Designing a minibinder against a plant Cu-Zn superoxide dismutase

A phenylalanine on a beta strand marks this site on the Cu-Zn superoxide dismutase of flowering plants (Mesangiospermae). It offers a binder both a backbone to pair with and an aromatic ring to lean against. The structures and binding outcomes described here were all predicted by computation, and none was measured in an assay.

Target sequence: MECGSKATLKAVALITGDTNVRGFIHFTQIPNGITHVQGKITGLSPGLHGFHIHALGDTTNGCNSTGPHFNPLKKDHGAPSDGERHAGDLGVAEVSIKDWQIPLSGQHSILGRAVVVHADPDDLGKGGHELSKTTGNAGARVGCGIIGLQSSV

Starting binder, 68 residues: ERERRYREGDIEYIESDRRDKYGRRYRETLIYNRKTGIRSMILRWYDDDGNPLAPFMIYAYPEDELNQ

Structure prediction before any mutation:
Amino acid sequence: MECGSKATLKAVALITGDTNVRGFIHFTQIPNGITHVQGKITGLSPGLHGFHIHALGDTTNGCNSTGPHFNPLKKDHGAPSDGERHAGDLGVAEVSIKDWQIPLSGQHSILGRAVVVHADPDDLGKGGHELSKTTGNAGARVGCGIIGLQSSV
Amino acid sequence: ERERRYREGDIEYIESDRRDKYGRRYRETLIYNRKTGIRSMILRWYDDDGNPLAPFMIYAYPEDELNQ
């Protein structure tokens, strides 16, 4: 029996927002431990948007109740964002990435947490604004979804 | 400067390591879905130790650019 032959784990987050933001993000953790993140989000303004896992799968106050960024390895950097909003245009973001730091099992599991899409680009810790150290100062949380196990059928 | 190209199934990836105007290292990943013709772009910064930062930036393309 191989240590890396554990079953593939799948999770999904249904993205919703206060306005036009809608989407799905699928997470597939393959036996070697890497997680594939694949999905599509519509209703975003064209351009760059911050995309984060937040600590809490609590959407009782929309996306504002999802808590801070989930950063179990504490590789956080503070800085302000200078992002601009472009009214009137609607865009689509496709996501397809692989990541070892978003597991679906173990002590750092993202299950039960939230995916959050922000209005603006993440400032990546460049400024002195106090919000930069907790949220990356990426602006409003325009869409979010709770990460739950996906049906295998 | 350096590009890495690879393909998994119908999706082609082009990864480039770059520096922003502040000298910070980031990786640009261009993603092309050969089946749908849809492109994606993801930016990810790295700390001084070479570890990826948790937040990503994803690029939203205007809806009219998704018509092949």

At the start, the binder's fifth strand paired with target His49 and Phe51, while its fourth strand lay along target Glu94 to Asp99. Each step mutated the template, meaning the best binder so far.

Step 1. Y13H/Y59W changed binder Tyr13, which hydrogen-bonded to target Ser96 from the second strand, and fifth-strand Tyr59, which rested on target Gly47 and Leu48. Swapping these in left predicted binding about the same. Both new residues kept the old partners, suggesting that other rings could do these jobs. The template was unchanged.

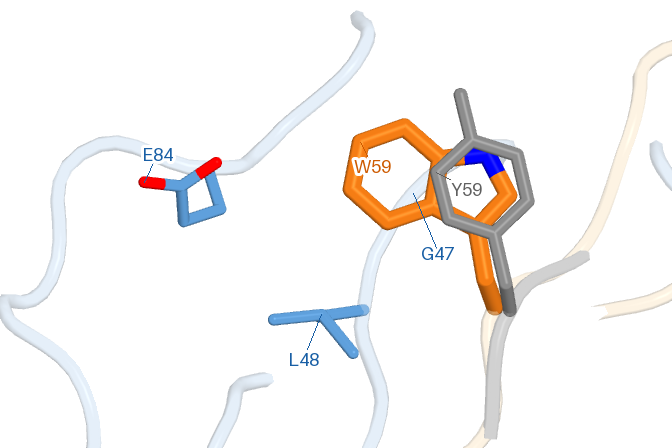
Y59W beside target Gly47, Leu48 and Glu84, with the old side chain gray, the new one orange and target residues blue. These views use one predicted model apiece and draw its polar contacts as dashes; some don't hold up in repeat predictions, and the text doesn't count them.

Step 2. I42R/Y59F altered Tyr59 again, along with fourth-strand Ile42, which touched target Val95 and Ile97. With this pair, predicted binding got worse. The binder could not be placed reliably. A charged arginine facing hydrophobic side chains seemed a likelier cause than the loss of a hydroxyl.

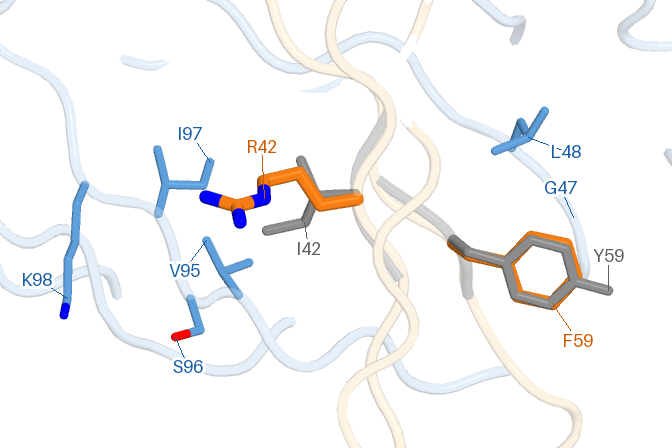
I42R/Y59F with target Gly47, Leu48, Val95 and Ile97.

Step 3. P55G/A60P changed the loops flanking the fifth strand. Binder Pro55 touched target His52, while Ala60 touched target Leu44 and Gly91 and made a backbone hydrogen bond with Gly47. In this variant, computed recognition improved, and it became the template. Pro60 gave up that bond but nestled among target Leu44, His49, Gly91 and Val92, while Gly55 only grazed the surface. Binder Asp47 also gained a salt bridge to target Lys75. Proline's broader packing may have helped, though neither mutation was tried alone.

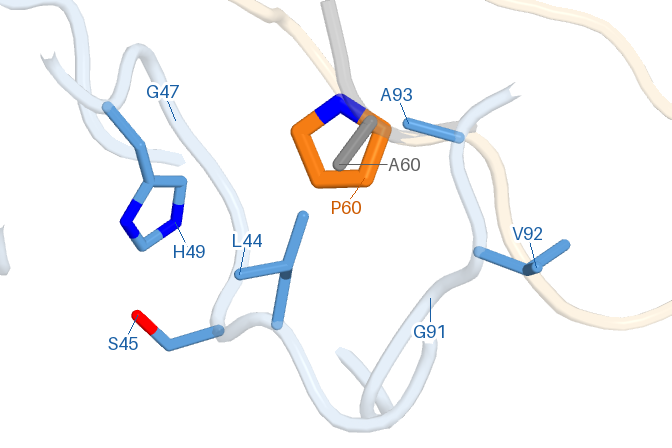
A60P among target Leu44, His49, Gly91 and Val92.

Step 4. I31L/F56W replaced third-strand Ile31, which lay on target Glu94 and Ser96, and Phe56, which paired with the backbone of target Phe51 and packed against Phe51 and Ile97. The swap gave a stronger predicted binder and a new template. Leu31 kept the same partners, and Trp56 added target Asp99 to the old contacts. The larger ring plausibly covered more surface, but Leu31 may have contributed too.

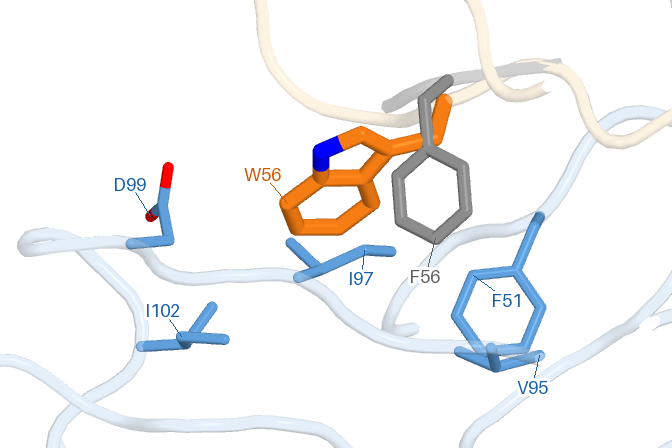
F56W with target Phe51, Ile97 and Asp99.

Step 5. L53E/I58K/Y59Q changed the binder's loop residue Leu53, on target His77, and Tyr59, on target Gly47 and Leu48. It also changed Ile58, which paired with the backbone of target His49 and touched Phe51. Here modelled binding got far worse, and no dependable pose emerged. Putting charged or polar groups at these packing positions probably disrupted the hydrophobic center of the interface.

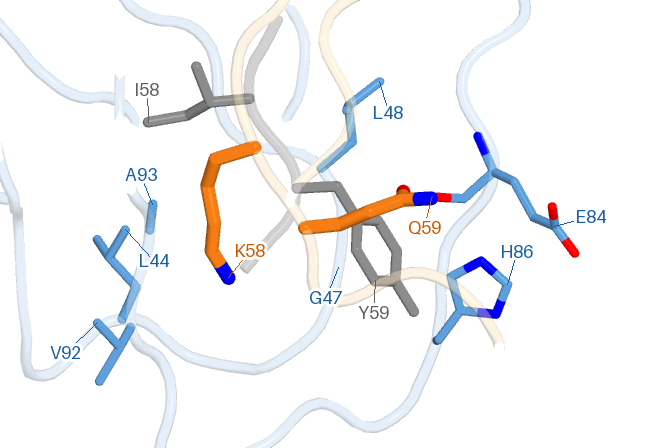
I58K/Y59Q near target Leu44, Gly47, Leu48 and Val92.

Step 6. R24Y/I42V/M57N replaced third-strand Arg24, which skimmed target Gly78 and Ala79, Ile42, on target Ile97, and fifth-strand Met57, on target Pro121 and Asp122. Predicted recognition was far poorer than the template's. Yet Tyr24 settled on target Gly78, Ala79 and Lys126, Val42 kept its partner, and Asn57 bonded to the backbone of target Asp122. These contacts did not explain the drop, though methionine's nonpolar bulk may have been missed.

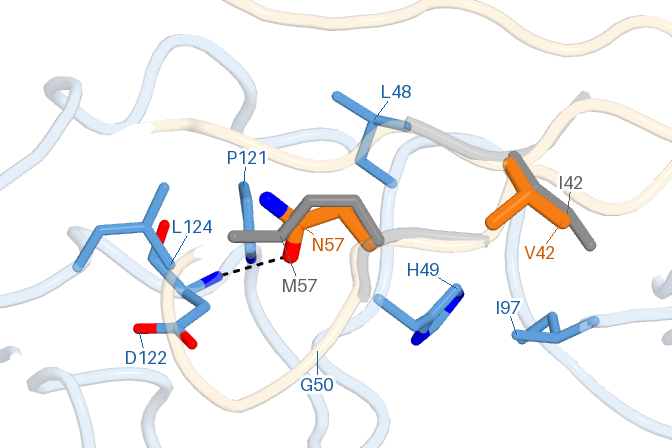
I42V/M57N with target Leu48, Ile97, Pro121 and Asp122.

Step 7. L43W/E63D enlarged fourth-strand Leu43, which touched target Leu48, and shortened the binder's loop residue Glu63, which touched target Val92. These mutations left a much weaker predicted binder. Trp43 still met target Leu48, while Asp63 had no lasting contact. Tryptophan may have been too bulky, but the contacts gave no clear cause.

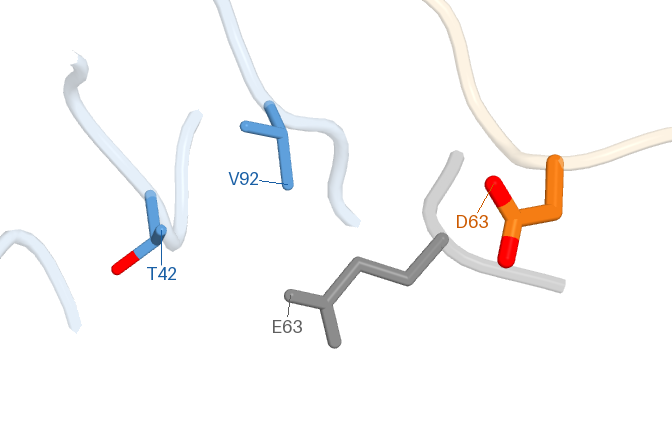
E63D near target Thr42 and Val92.

Step 8. N33Q/L53F/E63I changed third-strand Asn33, hydrogen-bonded to target Glu94, plus binder Leu53 and Glu63, which lay on target His77 and Val92 respectively. For this trio, computed binding got far worse. The binder's position became uncertain, so the blame could not be assigned. A longer amide or a rigid ring might each have fitted poorly.

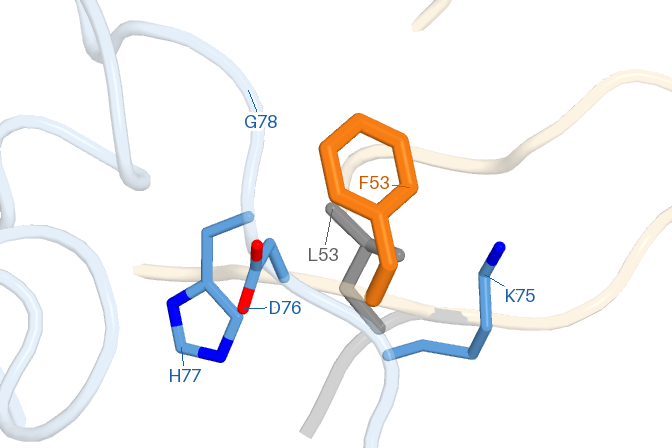
L53F, laid onto the earlier design's pose, beside target Lys75, Asp76, His77 and Gly78.

Step 9. W56Y/M57R altered binder Trp56, on target Phe51, Ile97 and Asp99, and Met57, on target Pro121 and Asp122. The variant's modelled recognition was poorer than the template's. Tyr56 kept the strand pairing and hydrogen-bonded to target Asp99, while Arg57 bonded to target His77 and still touched Pro121. The new polar bonds apparently did not repay the packing lost here and elsewhere.

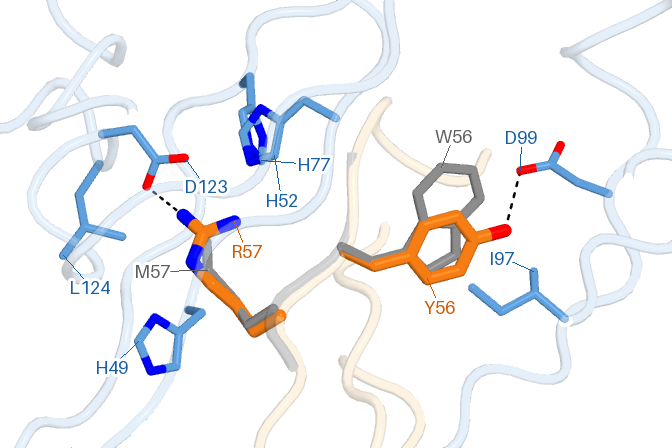
W56Y/M57R with target His77, Ile97 and Asp99.

Step 10. G55Y/W56N/M57S replaced the same binder pair and neighboring Gly55, which only brushed target Phe51 and His52. Swapping them in was predicted to weaken the binder greatly. No trustworthy pose was found. Small polar residues probably stripped the paired strand of its packing, and tyrosine may have crowded the loop.

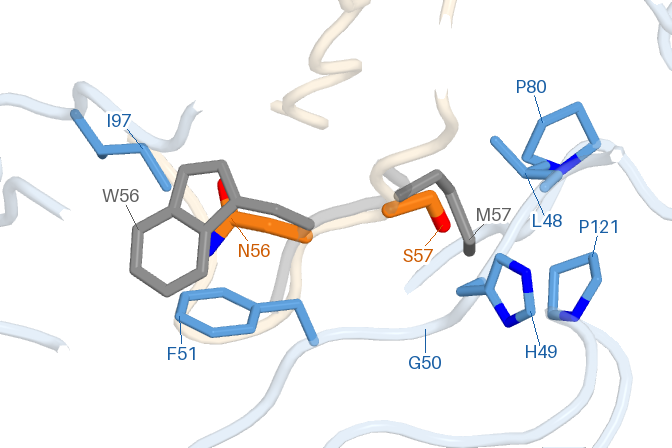
W56N/M57S near target Leu48, Phe51, Ile97 and Pro121.

Step 11. S40I/R44W changed the fourth strand, where Ser40 hydrogen-bonded to the backbone of target Glu94 and Arg44 formed a salt bridge with target Asp99. Predicted binding got far worse, and the complex could not be modelled with confidence. Isoleucine has no hydroxyl and tryptophan no charge, so both were probably poor matches for these polar partners.

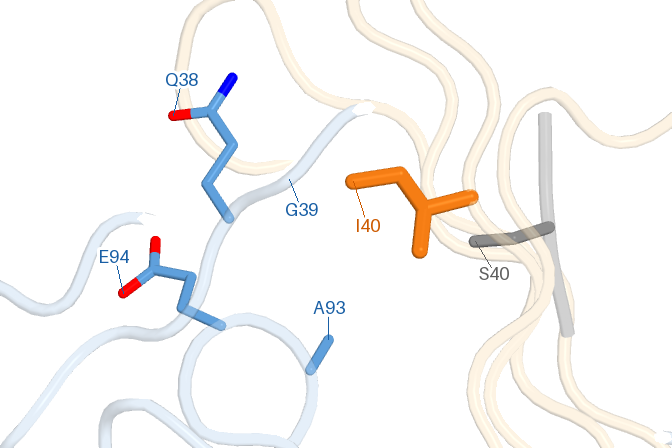
S40I near target Gln38, Gly39, Ala93 and Glu94.

Step 12. W56F/Y61W returned binder Trp56, on target Phe51, Ile97 and Asp99, to phenylalanine and enlarged loop residue Tyr61, whose backbone bonded to target Val92. Computed recognition fell far below the template's, with no reliable placement. Since Phe56 had docked in earlier designs, Trp61 or the combination may have been responsible.

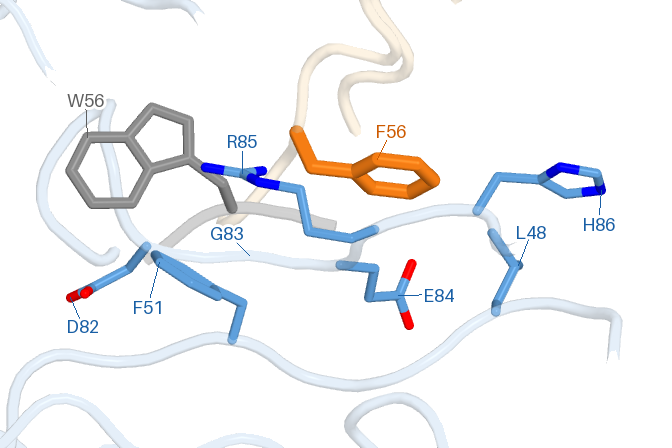
W56F with target Leu48, Phe51, Glu84 and His86.

Step 13. L43A/R44S/A54L trimmed binder Leu43, on target Leu48, and Arg44, salt-bridged to target Asp99, and enlarged loop residue Ala54, on target Asn71. The exchange left a weaker predicted binder. Ala43 and Ser44 lost steady contact, while Leu54 met target Pro72. The fourth strand's lost grip was the likely cost.

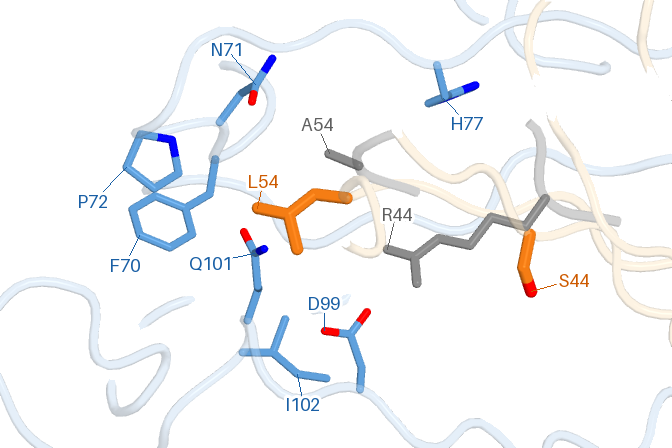
R44S/A54L with target Asn71, Pro72 and Asp99.

Step 14. R44Q/A54L/Y59R again changed binder Arg44 and Ala54, partners of target Asp99 and Asn71, together with Tyr59, on target Gly47 and Leu48. Modelled binding got better, and this became the template. Gln44 hydrogen-bonded to target Asp99, Leu54 tucked against target Phe70, Gln101 and Ile102, and Arg59 kept only target Gly47. The backbone of binder Pro52 also bonded to target Gln101. Leu54's new hydrophobic seat probably helped, although step 13 showed that this mutation did not guarantee a gain.

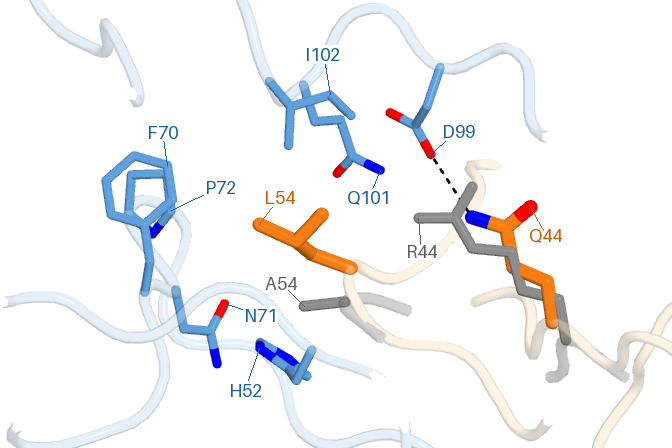
R44Q/A54L with target Phe70, Asp99, Gln101 and Ile102.

Step 15. S16R/R24N replaced second-strand Ser16, which had no stable target contact, and Arg24, now resting on target Gly78. In this variant, predicted recognition was poorer. Arg16 found no partner and Asn24 kept the old one. Binder Leu54 slipped off target Ile102, but contacts at the mutated positions offered no explanation.

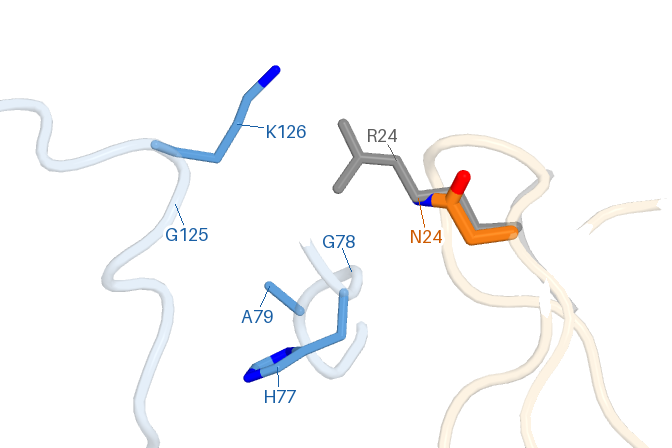
R24N near target His77, Gly78 and Ala79.

Step 16. Y13F/P60I changed binder Tyr13, hydrogen-bonded to target Ser96, and Pro60, seated among target Leu44, His49 and Gly91 to Ala93. The swap weakened computed binding. Phe13 still touched target Ser96 but could not bond to it. Ile60 restored the backbone bond to target Gly47, while binder Tyr61 lost its own to target Val92. Either the missing hydroxyl or a shifted loop could have been the cause.

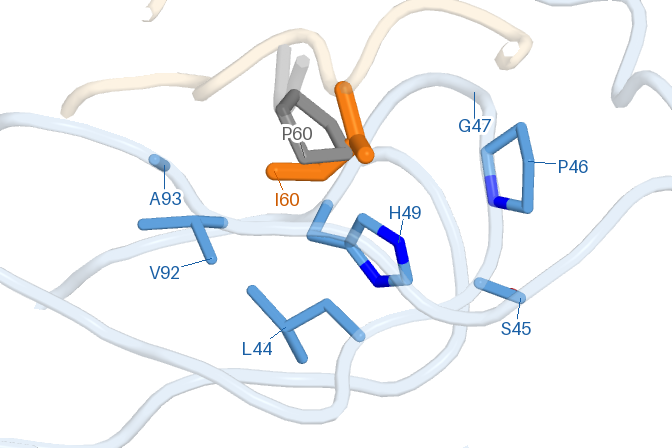
P60I among target Leu44, Pro46, Gly47 and Val92.

Step 17. W45G/W56N/P60A shrank fourth-strand Trp45, which covered target Gly78 to Pro80, Trp56, on target Phe51, Ile97 and Asp99, and Pro60, in its seat by target Leu44. Expected binding got far worse. Gly45 hardly reached the target, Asn56 packed only against target Ile97, and Ala60 only against target Leu44. Both Asn56 and Ala60 made backbone bonds, suggesting that pairing could not substitute for side-chain packing.

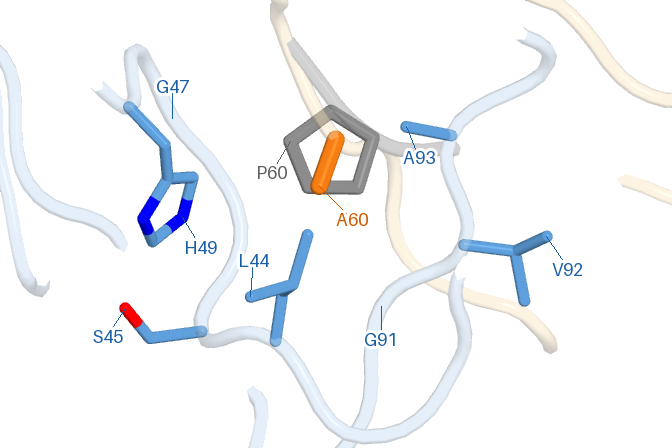
P60A among target Leu44, Gly47, His49 and Val92.

Step 18. K21Y/L43Y/I58F put rings at binder Lys21, a loop residue without a steady partner, Leu43, on target Leu48, and Ile58, on target Phe51. Predicted recognition was far poorer than the template's. Tyr21 stayed unengaged, Tyr43 added target Pro80, and Phe58 added target Ile41, Ala93, Val95 and Ile97. Binder Arg24, Ser40 and Leu54 each lost some packing, so the extra bulk may have displaced other parts of the interface.

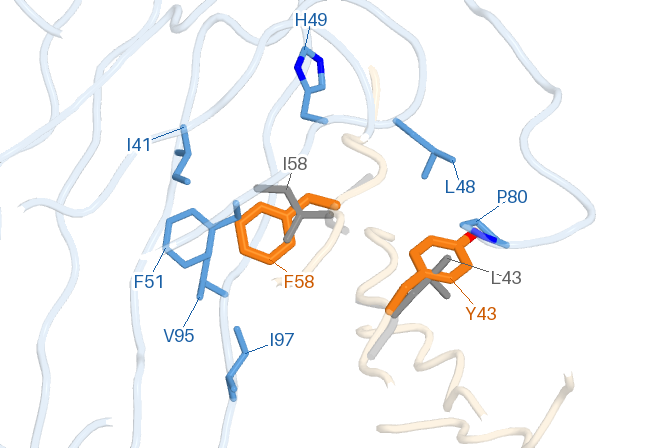
L43Y/I58F with target Ile41, Leu48, Phe51, Pro80 and Val95.

The best design was the template from step 14, carrying I31L/R44Q/A54L/P55G/F56W/Y59R/A60P. It was predicted to bind far better than the starting design, with a confidently modelled interface.

Final sequence: ERERRYREGDIEYIESDRRDKYGRRYRETLLYNRKTGIRSMILQWYDDDGNPLLGWMIRPYPEDELNQ

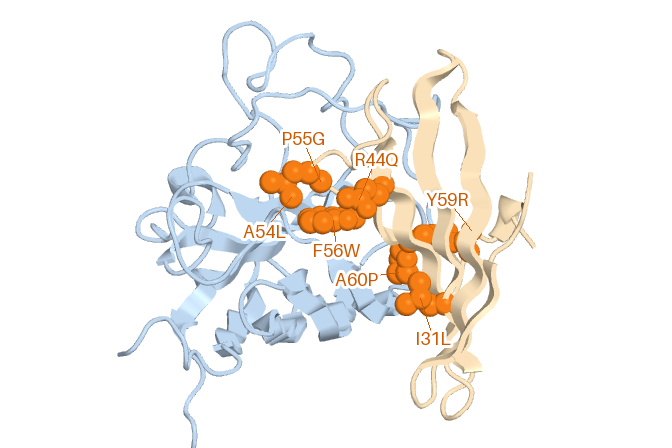
The final complex, with the target pale blue, the binder pale orange and side chains that differ from the start as orange spheres.

The predictions favored a binder whose backbone at positions 56, 58 and 61 paired with target Phe51, His49 and Val92, surrounded by well-fitted nonpolar side chains. That meant a large aromatic at 56 over target Phe51 and Ile97, methionine at 57 by target Pro121, and medium aliphatic residues at 42, 43 and 58. Around these, binder Trp45 covered target Gly78 to Pro80, Leu53 met target His77, Leu54 reached target Phe70 and Ile102, and Pro60 sat against target Leu44.

Along the polar edge, the favored design kept hydrogen-bonding side chains at binder positions 13, 33, 40 and 44, facing target Glu94, Ser96 and Asp99. Position 59 accepted tyrosine, tryptophan or arginine. Because mutations always came in groups, single-position preferences remained inferences. Still, the predictions disfavored variants with charge at 42 or 58, polar residues at 57, small polar residues at 56, bulky rings at 43 or 58, or hydrophobic replacements at 40 and 44.